User: The target is an AraC family transcriptional regulator from Streptomyces: MPWPWLEQWVISERLEAACRLLTSPQHAGLPVSAVAARCGFTSPSHFTRRFRATYGVTPREWRRHRTGEASRAVPEDRP

The starting antibody Fv is: VH: EVQLVESGPGLVQPSQSLSITCTVSGFPLRLAFIHWVRQSPGKGLEWLGVISNNGNAYYNAAFISRLSITKDNSKSQVFFKMNSLQPNDTAVYYCDRLKPLIGGSGYWGQGTLVTVSA VL: DVLMTQSPLSLPVSLGDQASISCRSSQTLLEYLGYTLLEWYLQKPGQSPKLLIYKASNRAYGVPDRFSGSGSGTDFTLKISRVEAEDLGVYYCFQGQNQQGTFGGGTKLEIK

The two are predicted to dock like this:
């Protein structure tokens, strides 16, 4: 790999996109597997594993907590 | 509010080491990539290195022999250390969240001037 | 190792003009996992640089749509469709391949 940090950055970017998509009101009905696919993950199980490793909760738990409770991730990129 | 604030020594003697602390707030450091860049009148902007969300550091080859970047996620601090400074290392040093994660803005610290006496 | 050459070094304009800034790399910038690590920054006087464009053509949050990035391989362009006073400053391109981040030398956008 000519870009040893790039793969980590791409995975991190895809997971952050997933966080935003999971809590978007416009995509509230989008299944977790469809969120994963939209964010560039070919395996829903790989997505869930990486998401949990990074955020400490599953994508489903993330969606639930953001709609009614404080989140551990900071959504700083939206005003 | 997202903020990055560099804290450095100001003046450094030749051949000494430089230590700068970048303190971040408004986002979880454990999820971010933090880059280090310097700016000098003679060389413009130079990318020095990056520390990944997982704590892996990657360095510009020109600096790899004398540069170390580490962090402490619990303190929201990134530590920059560069050895063997010379007068041509005089620059404003920035810690930066240069590449926003999707949908965000890039954020730079205000920079800290480091002068290496002649 | 990748050298980034910007042109022009200075670009005098009148407000409302179109502006075009070029960045050329000494090596082909490869697409990896859908990413070309090519970015554009604006530094206004007395300020830190700010990200305008990432992945060669994506606008950062809050960047007006009069800014557009394009290009691939070795040739990249930033265009401003209608220059406003707030757009004045120094523009830099950046590439991040092979752990060797490199900035261009800058292009100063200034009033005639």
């Amino acid at each position: 790999m000519p870009w040893p940090w790039l793969e980590q950055w791409v995975i991190s970017e895809r997971l952050e996109a997933a966080c935003r998509l999971l809590t978007s009101p416009q995509h509230a009905g989008l299944p977790v597997s469809a969120v994963a696919a939209r964010c560039g993950f070919t395996s829903p199980s790989h997505f869930t594993r990486r998401f949990r490793a990074t955020y400490g909760v599953t994508p489903r738990e993330w969606r639930r907590h953001r709609t009614g409770e404080a989140s551990r991730a900071v959504p700083e990129d939206r005003p | 509010e997202v903020q990055l604030v560099e804290s450095g020594p100001g003046l450094v003697q030749p051949s000494q080491s430089l230590s700068i602390t970048c303190t971040v707030s408004g986002f979880p450091l454990r999820l971010a990539f933090i880059h280090w860049v310097r700016q000098s009148p003679g060389k413009g902007l130079e990318w020095l290195g990056v520390i990944s969300n997982n704590g892996n550091a990657y360095y510009n080859a020109a600096f790899i022999s004398r540069l170390s970047i580490t962090k402490d996620n619990s303190k929201s601090q990134v530590f920059f250390k560069m050895n063997s400074l010379q007068p041509n290392d005089t620059a404003v040093y920035y810690c930066d969240r240069l590449k926003p994660l999707i949908g965000g803005s890039g954020y730079w610290g205000q920079g800290t001037l480091v002068t290496v006496s002649a | 190792d990748v050298l980034m050459t910007q042109s022009p070094l200075s670009l005098p304009v009148s407000l409302g003009d179109q502006a075009s800034i070029s960045c050329r790399s000494s090596q082909t910038l490869l697409e990896y996992l859908g990413y070309t690590l090519l970015e554009w920054y604006l530094q206004k006087p007395g300020q830190s640089p700010k990200l305008l464009i990432y992945k060669a053509s994506n606008r950062a949050y809050g960047v007006p749509d009069r800014f557009s990035g394009s290009g691939s391989g070795t040739d990249f362009t930033l265009k401003i469709s209608r220059v406003e006073a707030e757009d004045l400053g120094v523009y830099y391109c950046f590439q991040g391949q092979n752990q060797q981040g490199t900035f261009g030398g800058g292009t100063k956008l200034e009033i005639k």

How does it sit on the target?

Model: Mostly against the N-terminal residues and first helix. VH F33, H35, V50 and Y58 surround target W5, VH R97 forms a salt bridge with target E16, and the VL loops cover target W3, P4, L6, E7 and V10. Numbering is sequential along each chain, and residues without a VH or VL label are the target's. All structures and effects here are computed predictions of the interface, not measurements.

User: Taking this as the template, the best design so far, what does VL L30D do?

Model: Predicted affinity holds level, and the template stays. The CDR-L1 leucine only grazes W3 and the aspartate has no lasting contact, so there seems little to lose.

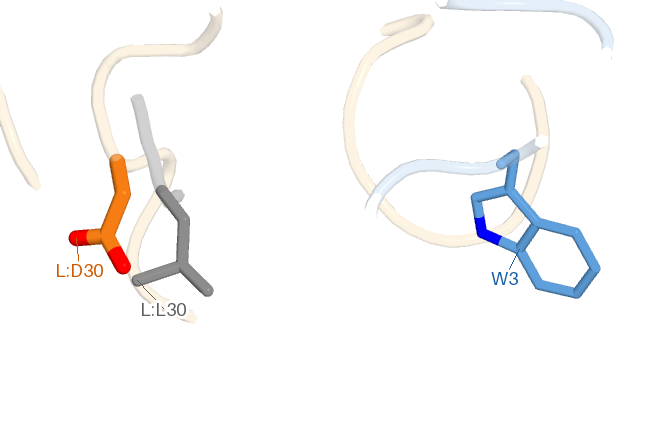
VL L30D near target W3, with the old side chain gray, the new one orange and the target blue. Here and below, any dashes link polar atoms that lie close in one sampled model; the text goes by what most predictions agree on, which may be fewer bonds.

User: What about VH G103N with VH S105A?

Model: The pair is predicted to improve binding and joins the template. Neither CDR-H3 position had a stable contact; now the asparagine brushes E13 and R78, the alanine brushes R78, and VH I102 gains packing on R14. The loop may fit more closely, though this step cannot divide the credit.

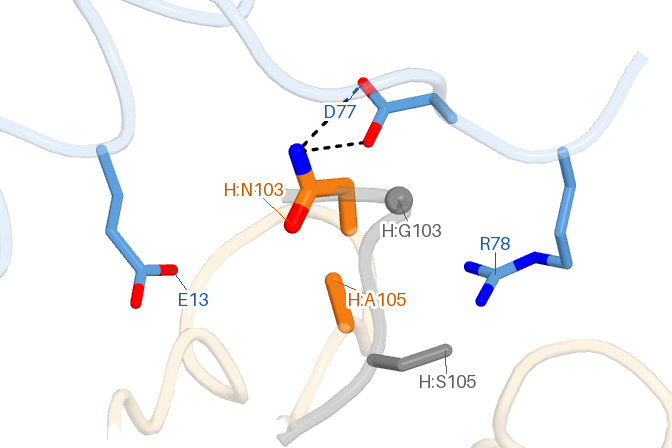
VH G103N and S105A with target E13, D77 and R78.

User: And VH P28W with VL Y61S?

Model: Predicted affinity falls sharply. The CDR-H1 proline rested on A73 and the CDR-L2 tyrosine on R78 and P79. Adding bulk at one and removing a ring at the other may disturb the fit to the target's tail, but the variant cannot be placed reliably.

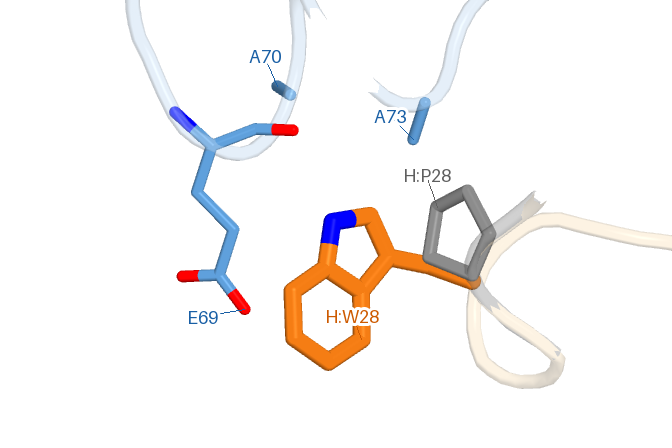
VH P28W, overlaid on the template's pose, with target E69, A70 and A73.

User: How do VH G26H and VL Y32F fare?

Model: This variant is predicted to bind more weakly. The CDR-H1 glycine had no regular partner, while the CDR-L1 tyrosine lay against W3, L6 and E7. Glycine's flexibility or tyrosine's hydroxyl could matter, though the new pose is too uncertain to say.

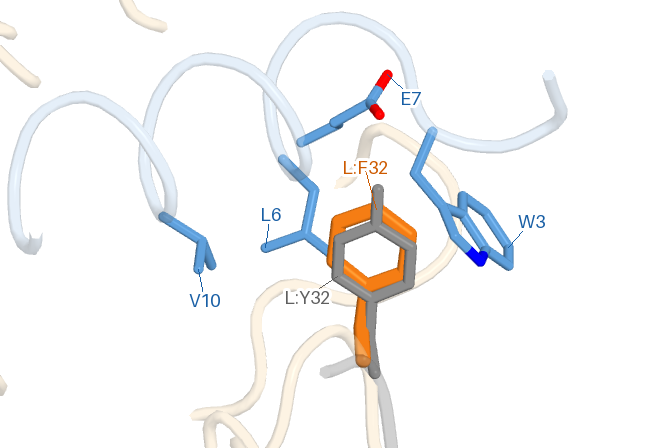
VL Y32F with target W3, L6, E7 and V10.

User: What follows from VL G96N with VL Q100P?

Model: Predicted affinity rises substantially, and both swaps enter the template. The old CDR-L3 residues only skimmed W5. Now the asparagine hydrogen-bonds to W3 through backbone and side chain, and the proline, lightly touching W3, may stiffen the loop. VH also gains contacts with T54 and D77, so the benefit may have several sources.

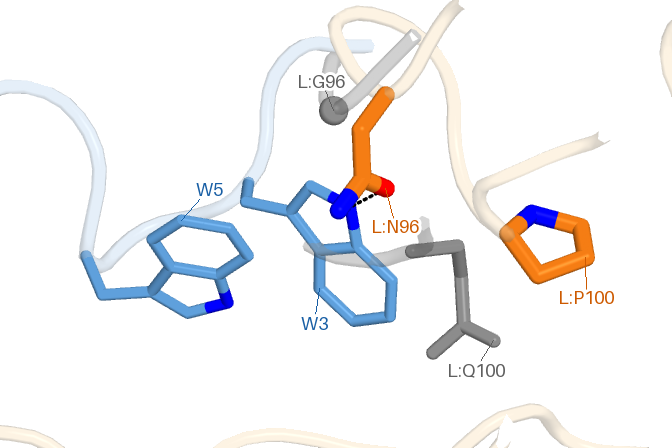
VL G96N and Q100P with target W3 and W5.

User: And VH L31V with VH Y58L?

Model: The predicted effect is negative. In CDR-H1, valine keeps leucine's contacts with T54 and Y55. In CDR-H2, tyrosine covered P4 and W5, but leucine reaches only W5, which VH H35 stops touching. The missing ring is a plausible cause, though not isolated.

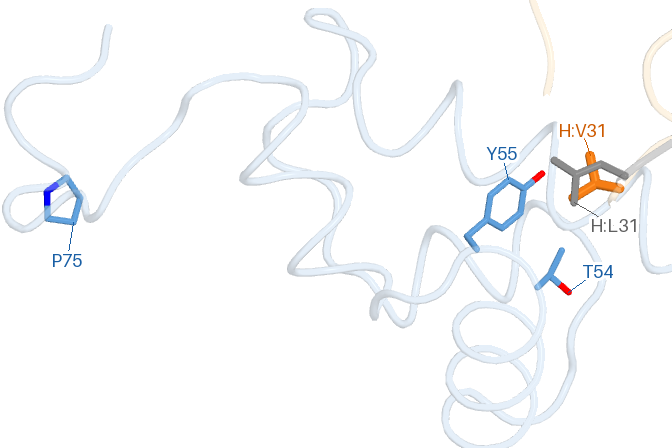
VH L31V with target T54, Y55 and P75.

User: What about VL L30V with VL N96D?

Model: Together they are predicted to impair binding severely. VL position 30 stays off the target, and the aspartate retains asparagine's hydrogen bonds to W3, so local contacts don't explain it. A charge among tryptophans may be costly to desolvate, and some VH packing on D77 and W9 is lost.

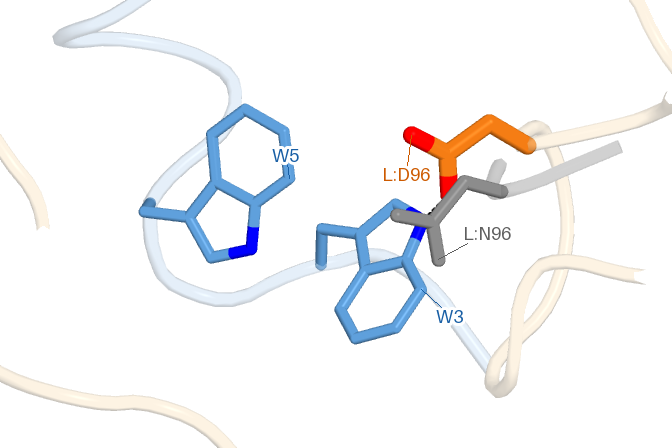
VL N96D with target W3 and W5.

User: What does VL G101T do alone?

Model: Predicted affinity drops steeply. The CDR-L3 glycine grazed W3; threonine grazes W3 and W5, but VL N96 loses its hydrogen bonds to W3. A branched side chain may crowd this spot and shift the loop.

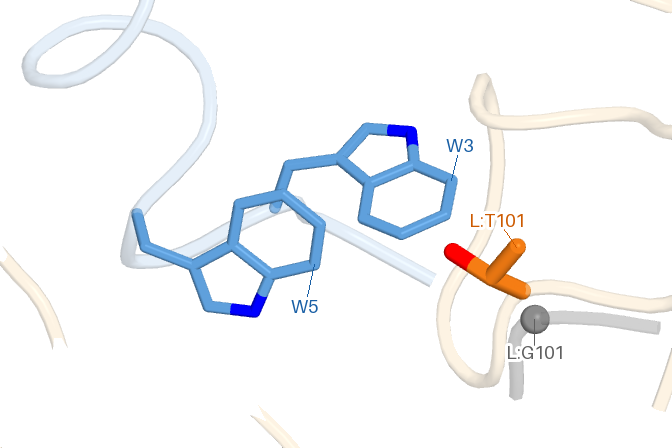
VL G101T with target W3 and W5.

User: And the reversal VH N103G?

Model: It is predicted to bind far more weakly. In the current template, this asparagine hydrogen-bonds to R20 and to both the backbone and side chain of E13. Glycine keeps none of that, and VH contacts with D77 go too. This single swap supports the asparagine as a polar anchor.

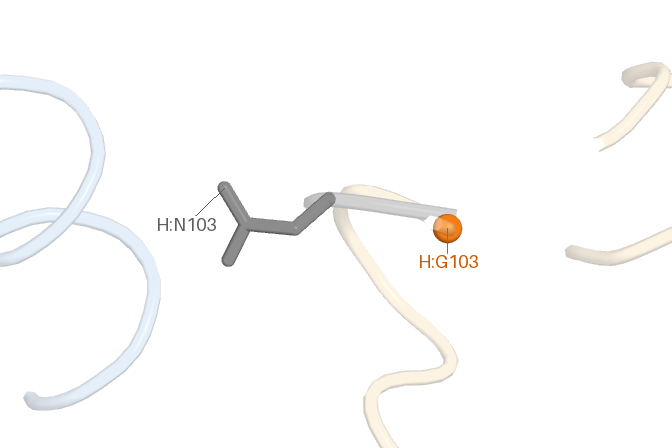
VH N103G, with the template overlaid on the new pose and no target residue close enough to draw.

User: How about VH K99S with VL Y35I?

Model: The predicted effect is strongly negative. The CDR-H3 lysine formed salt bridges with E16 and D77, despite the nearby positive R20; serine merely brushes W9 and E13. In CDR-L1, isoleucine meets V10 as tyrosine did, making the lost charge the likelier cause.

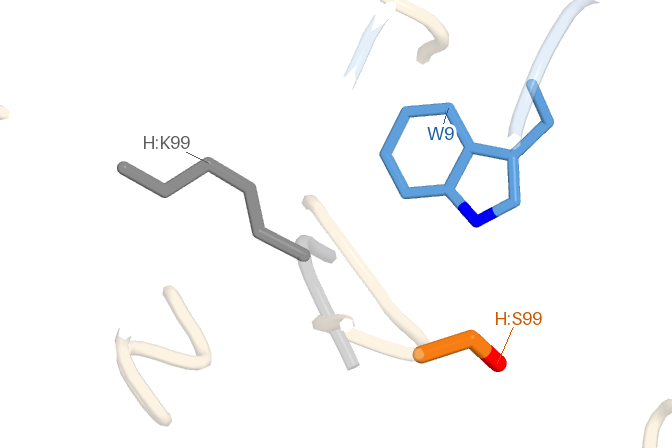
VH K99S near target W9, with the template overlaid on the new pose.

User: What comes of VL Q99G?

Model: Predicted binding is essentially unchanged, so the template keeps glutamine. This CDR-L3 swap trades packing against W3 for a backbone hydrogen bond to it, perhaps an even exchange.

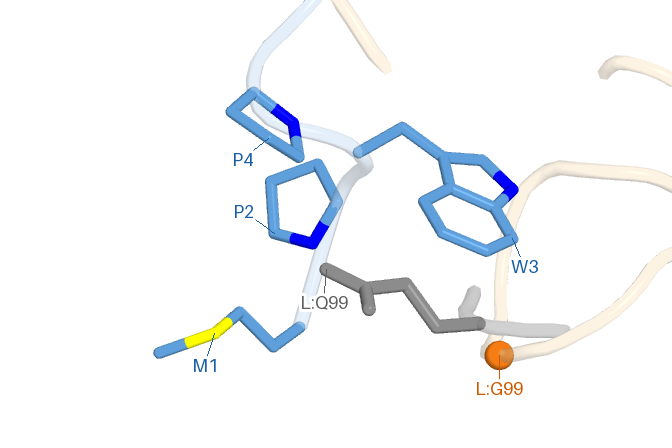
VL Q99G with target M1, P2, W3 and P4.

User: And VH G106D?

Model: This design is predicted to bind more tightly and becomes the template. Neither residue at this CDR-H3 position holds a target contact. VL Q99 gains packing on M1 while VH contacts with D77 disappear, which doesn't readily explain the gain. An indirect effect on loop shape or charge is possible.

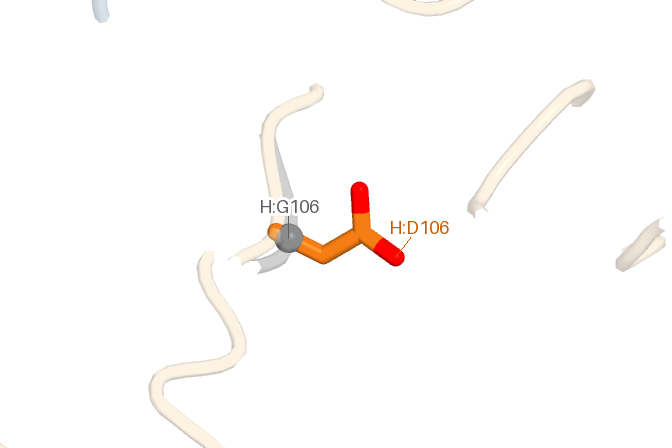
VH G106D, with no target residue close enough to draw.

User: What about VH Y58M with VL L30T?

Model: Predicted affinity falls a long way. The tyrosine lay on P4 and W5, and the leucine by this stage on P2. Flexible methionine and small, polar threonine may match those rings poorly, but no dependable pose emerges.

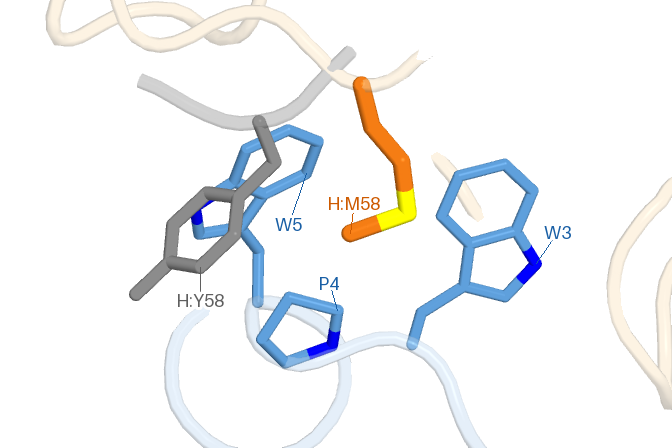
VH Y58M with target W3, P4 and W5.

User: How does VL Q97W fare?

Model: It is predicted to impair binding greatly. The CDR-L3 glutamine lightly touched M1, P2 and W3, and tryptophan adds only a glancing contact with L6. VL Q99 loses its packing on M1 and P2, suggesting that the bulk displaces the target's N-terminus.

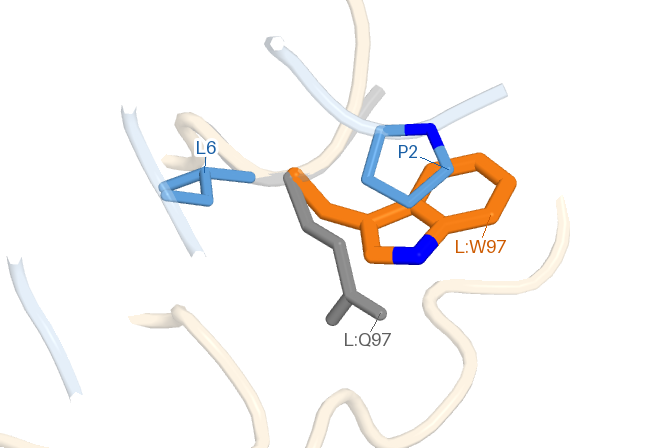
VL Q97W with target P2 and L6.

User: And VH F33L?

Model: Much weaker binding is predicted. The CDR-H1 phenylalanine nestled against W5, Q8, W9 and S12. Leucine is also hydrophobic but probably cannot replace a flat ring beside two tryptophans; its own placement is uncertain.

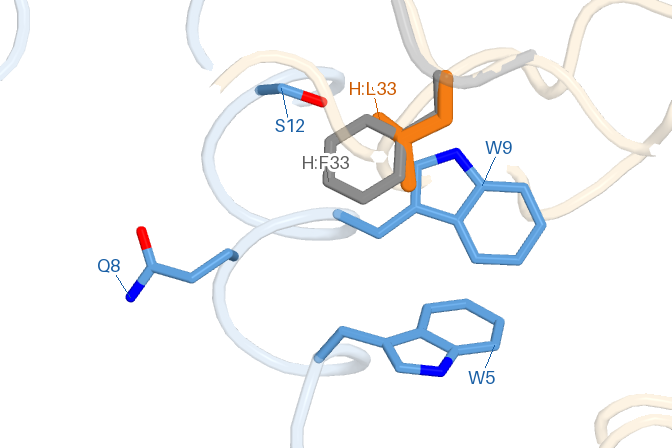
VH F33L, overlaid on the template's pose, with target W5, Q8, W9 and S12.

User: What happens with VH L101Y and VL L30I?

Model: The predicted effect is large and negative. The CDR-H3 leucine fitted along L6, W9, V10 and E13, with a backbone hydrogen bond to E13. Tyrosine holds no contact, the VL swap gives up P2, and VH K99 loses packing on E13 and E16. Tyrosine may be too large, though this step doesn't isolate it.

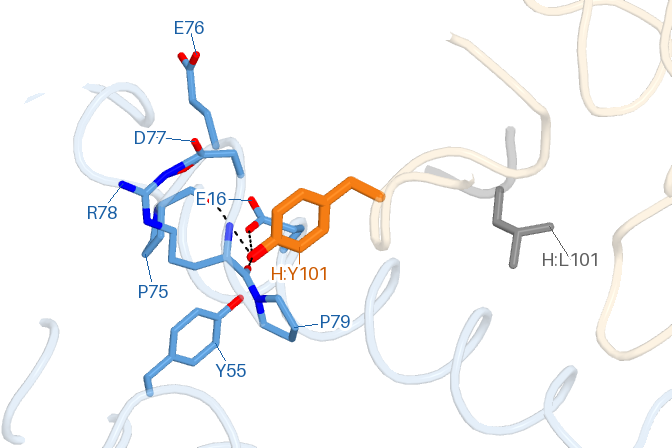
VH L101Y near target E16, Y55 and P75 to P79, with the template overlaid on the new pose.

User: What about VH Y107K?

Model: Predicted affinity falls markedly. The CDR-H3 tyrosine only skimmed D77, R78 and P79, and the variant has no trustworthy pose. Such light contacts don't explain the loss; the ring may support the loop itself.

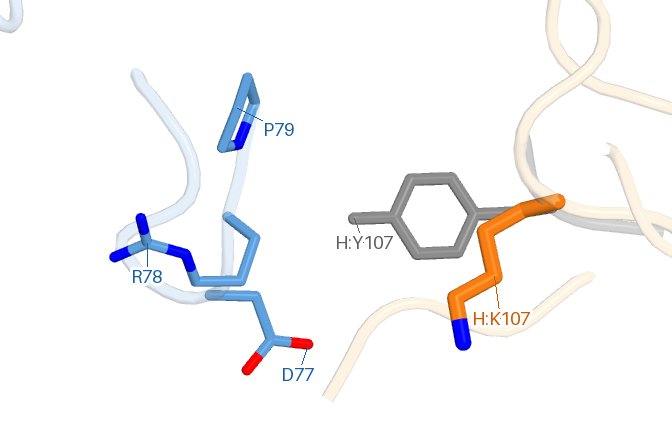
VH Y107K, overlaid on the template's pose, with target D77, R78 and P79.

User: And VL N96M?

Model: It is predicted to bind about equally well, and the template stays. Methionine gives up asparagine's hydrogen bonds to W3 and leans on W5, while VL Q99 loses contacts with M1 and P2. Hydrophobic packing can apparently stand in for those bonds.

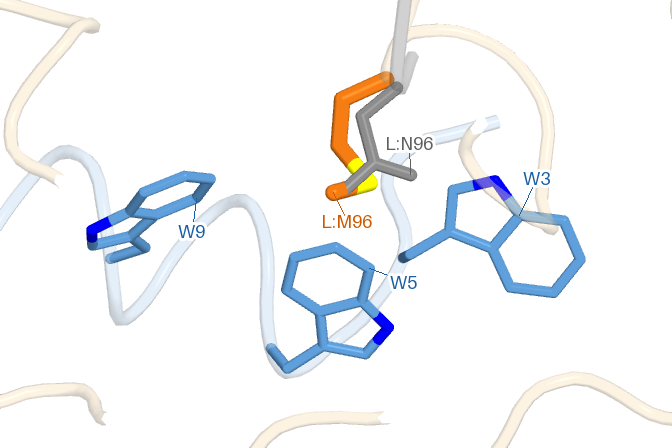
VL N96M with target W3, W5 and W9.

User: Which design comes out best, and what does this target want?

Model: The best carries VH G103N, S105A and G106D with VL G96N and Q100P, and is predicted to bind far more tightly than the start, in a confidently modelled pose.

Its sequence is: VH: EVQLVESGPGLVQPSQSLSITCTVSGFPLRLAFIHWVRQSPGKGLEWLGVISNNGNAYYNAAFISRLSITKDNSKSQVFFKMNSLQPNDTAVYYCDRLKPLINGADYWGQGTLVTVSA VL: DVLMTQSPLSLPVSLGDQASISCRSSQTLLEYLGYTLLEWYLQKPGQSPKLLIYKASNRAYGVPDRFSGSGSGTDFTLKISRVEAEDLGVYYCFQNQNQPGTFGGGTKLEIK

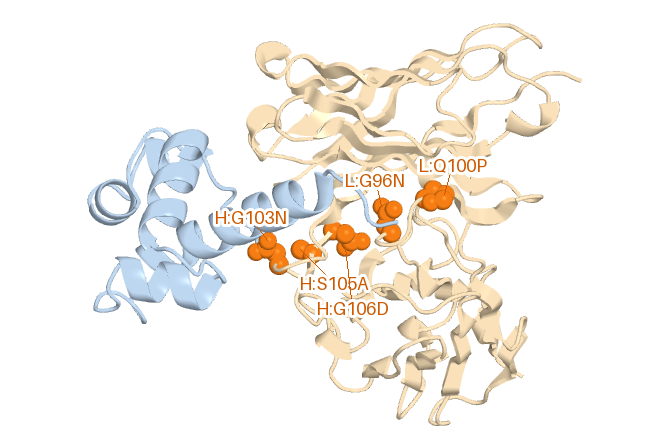
The whole final complex, with the target pale blue, the binder pale orange and the changed side chains as orange spheres.

The predictions favor covering the target's hydrophobic stretch from W3 to V10: phenylalanine at VH 33 and, judging from paired swaps, tyrosine at VH 58 and leucine at VH 101. Further along the helix they favor polar partners, with asparagine at VH 103 for E13 and R20, and positive side chains at VH 97 and 99 facing E16. Aspartate is preferred to glycine at VH 106, despite lacking a steady contact.

Near W3 and W5, they favor an uncharged asparagine or methionine at VL 96, alongside proline at VL 100 and glycine at VL 101. They disfavor added bulk at VL 97 or 101, replacing the rings at VH 33 or 107, and probably a negative charge at VL 96.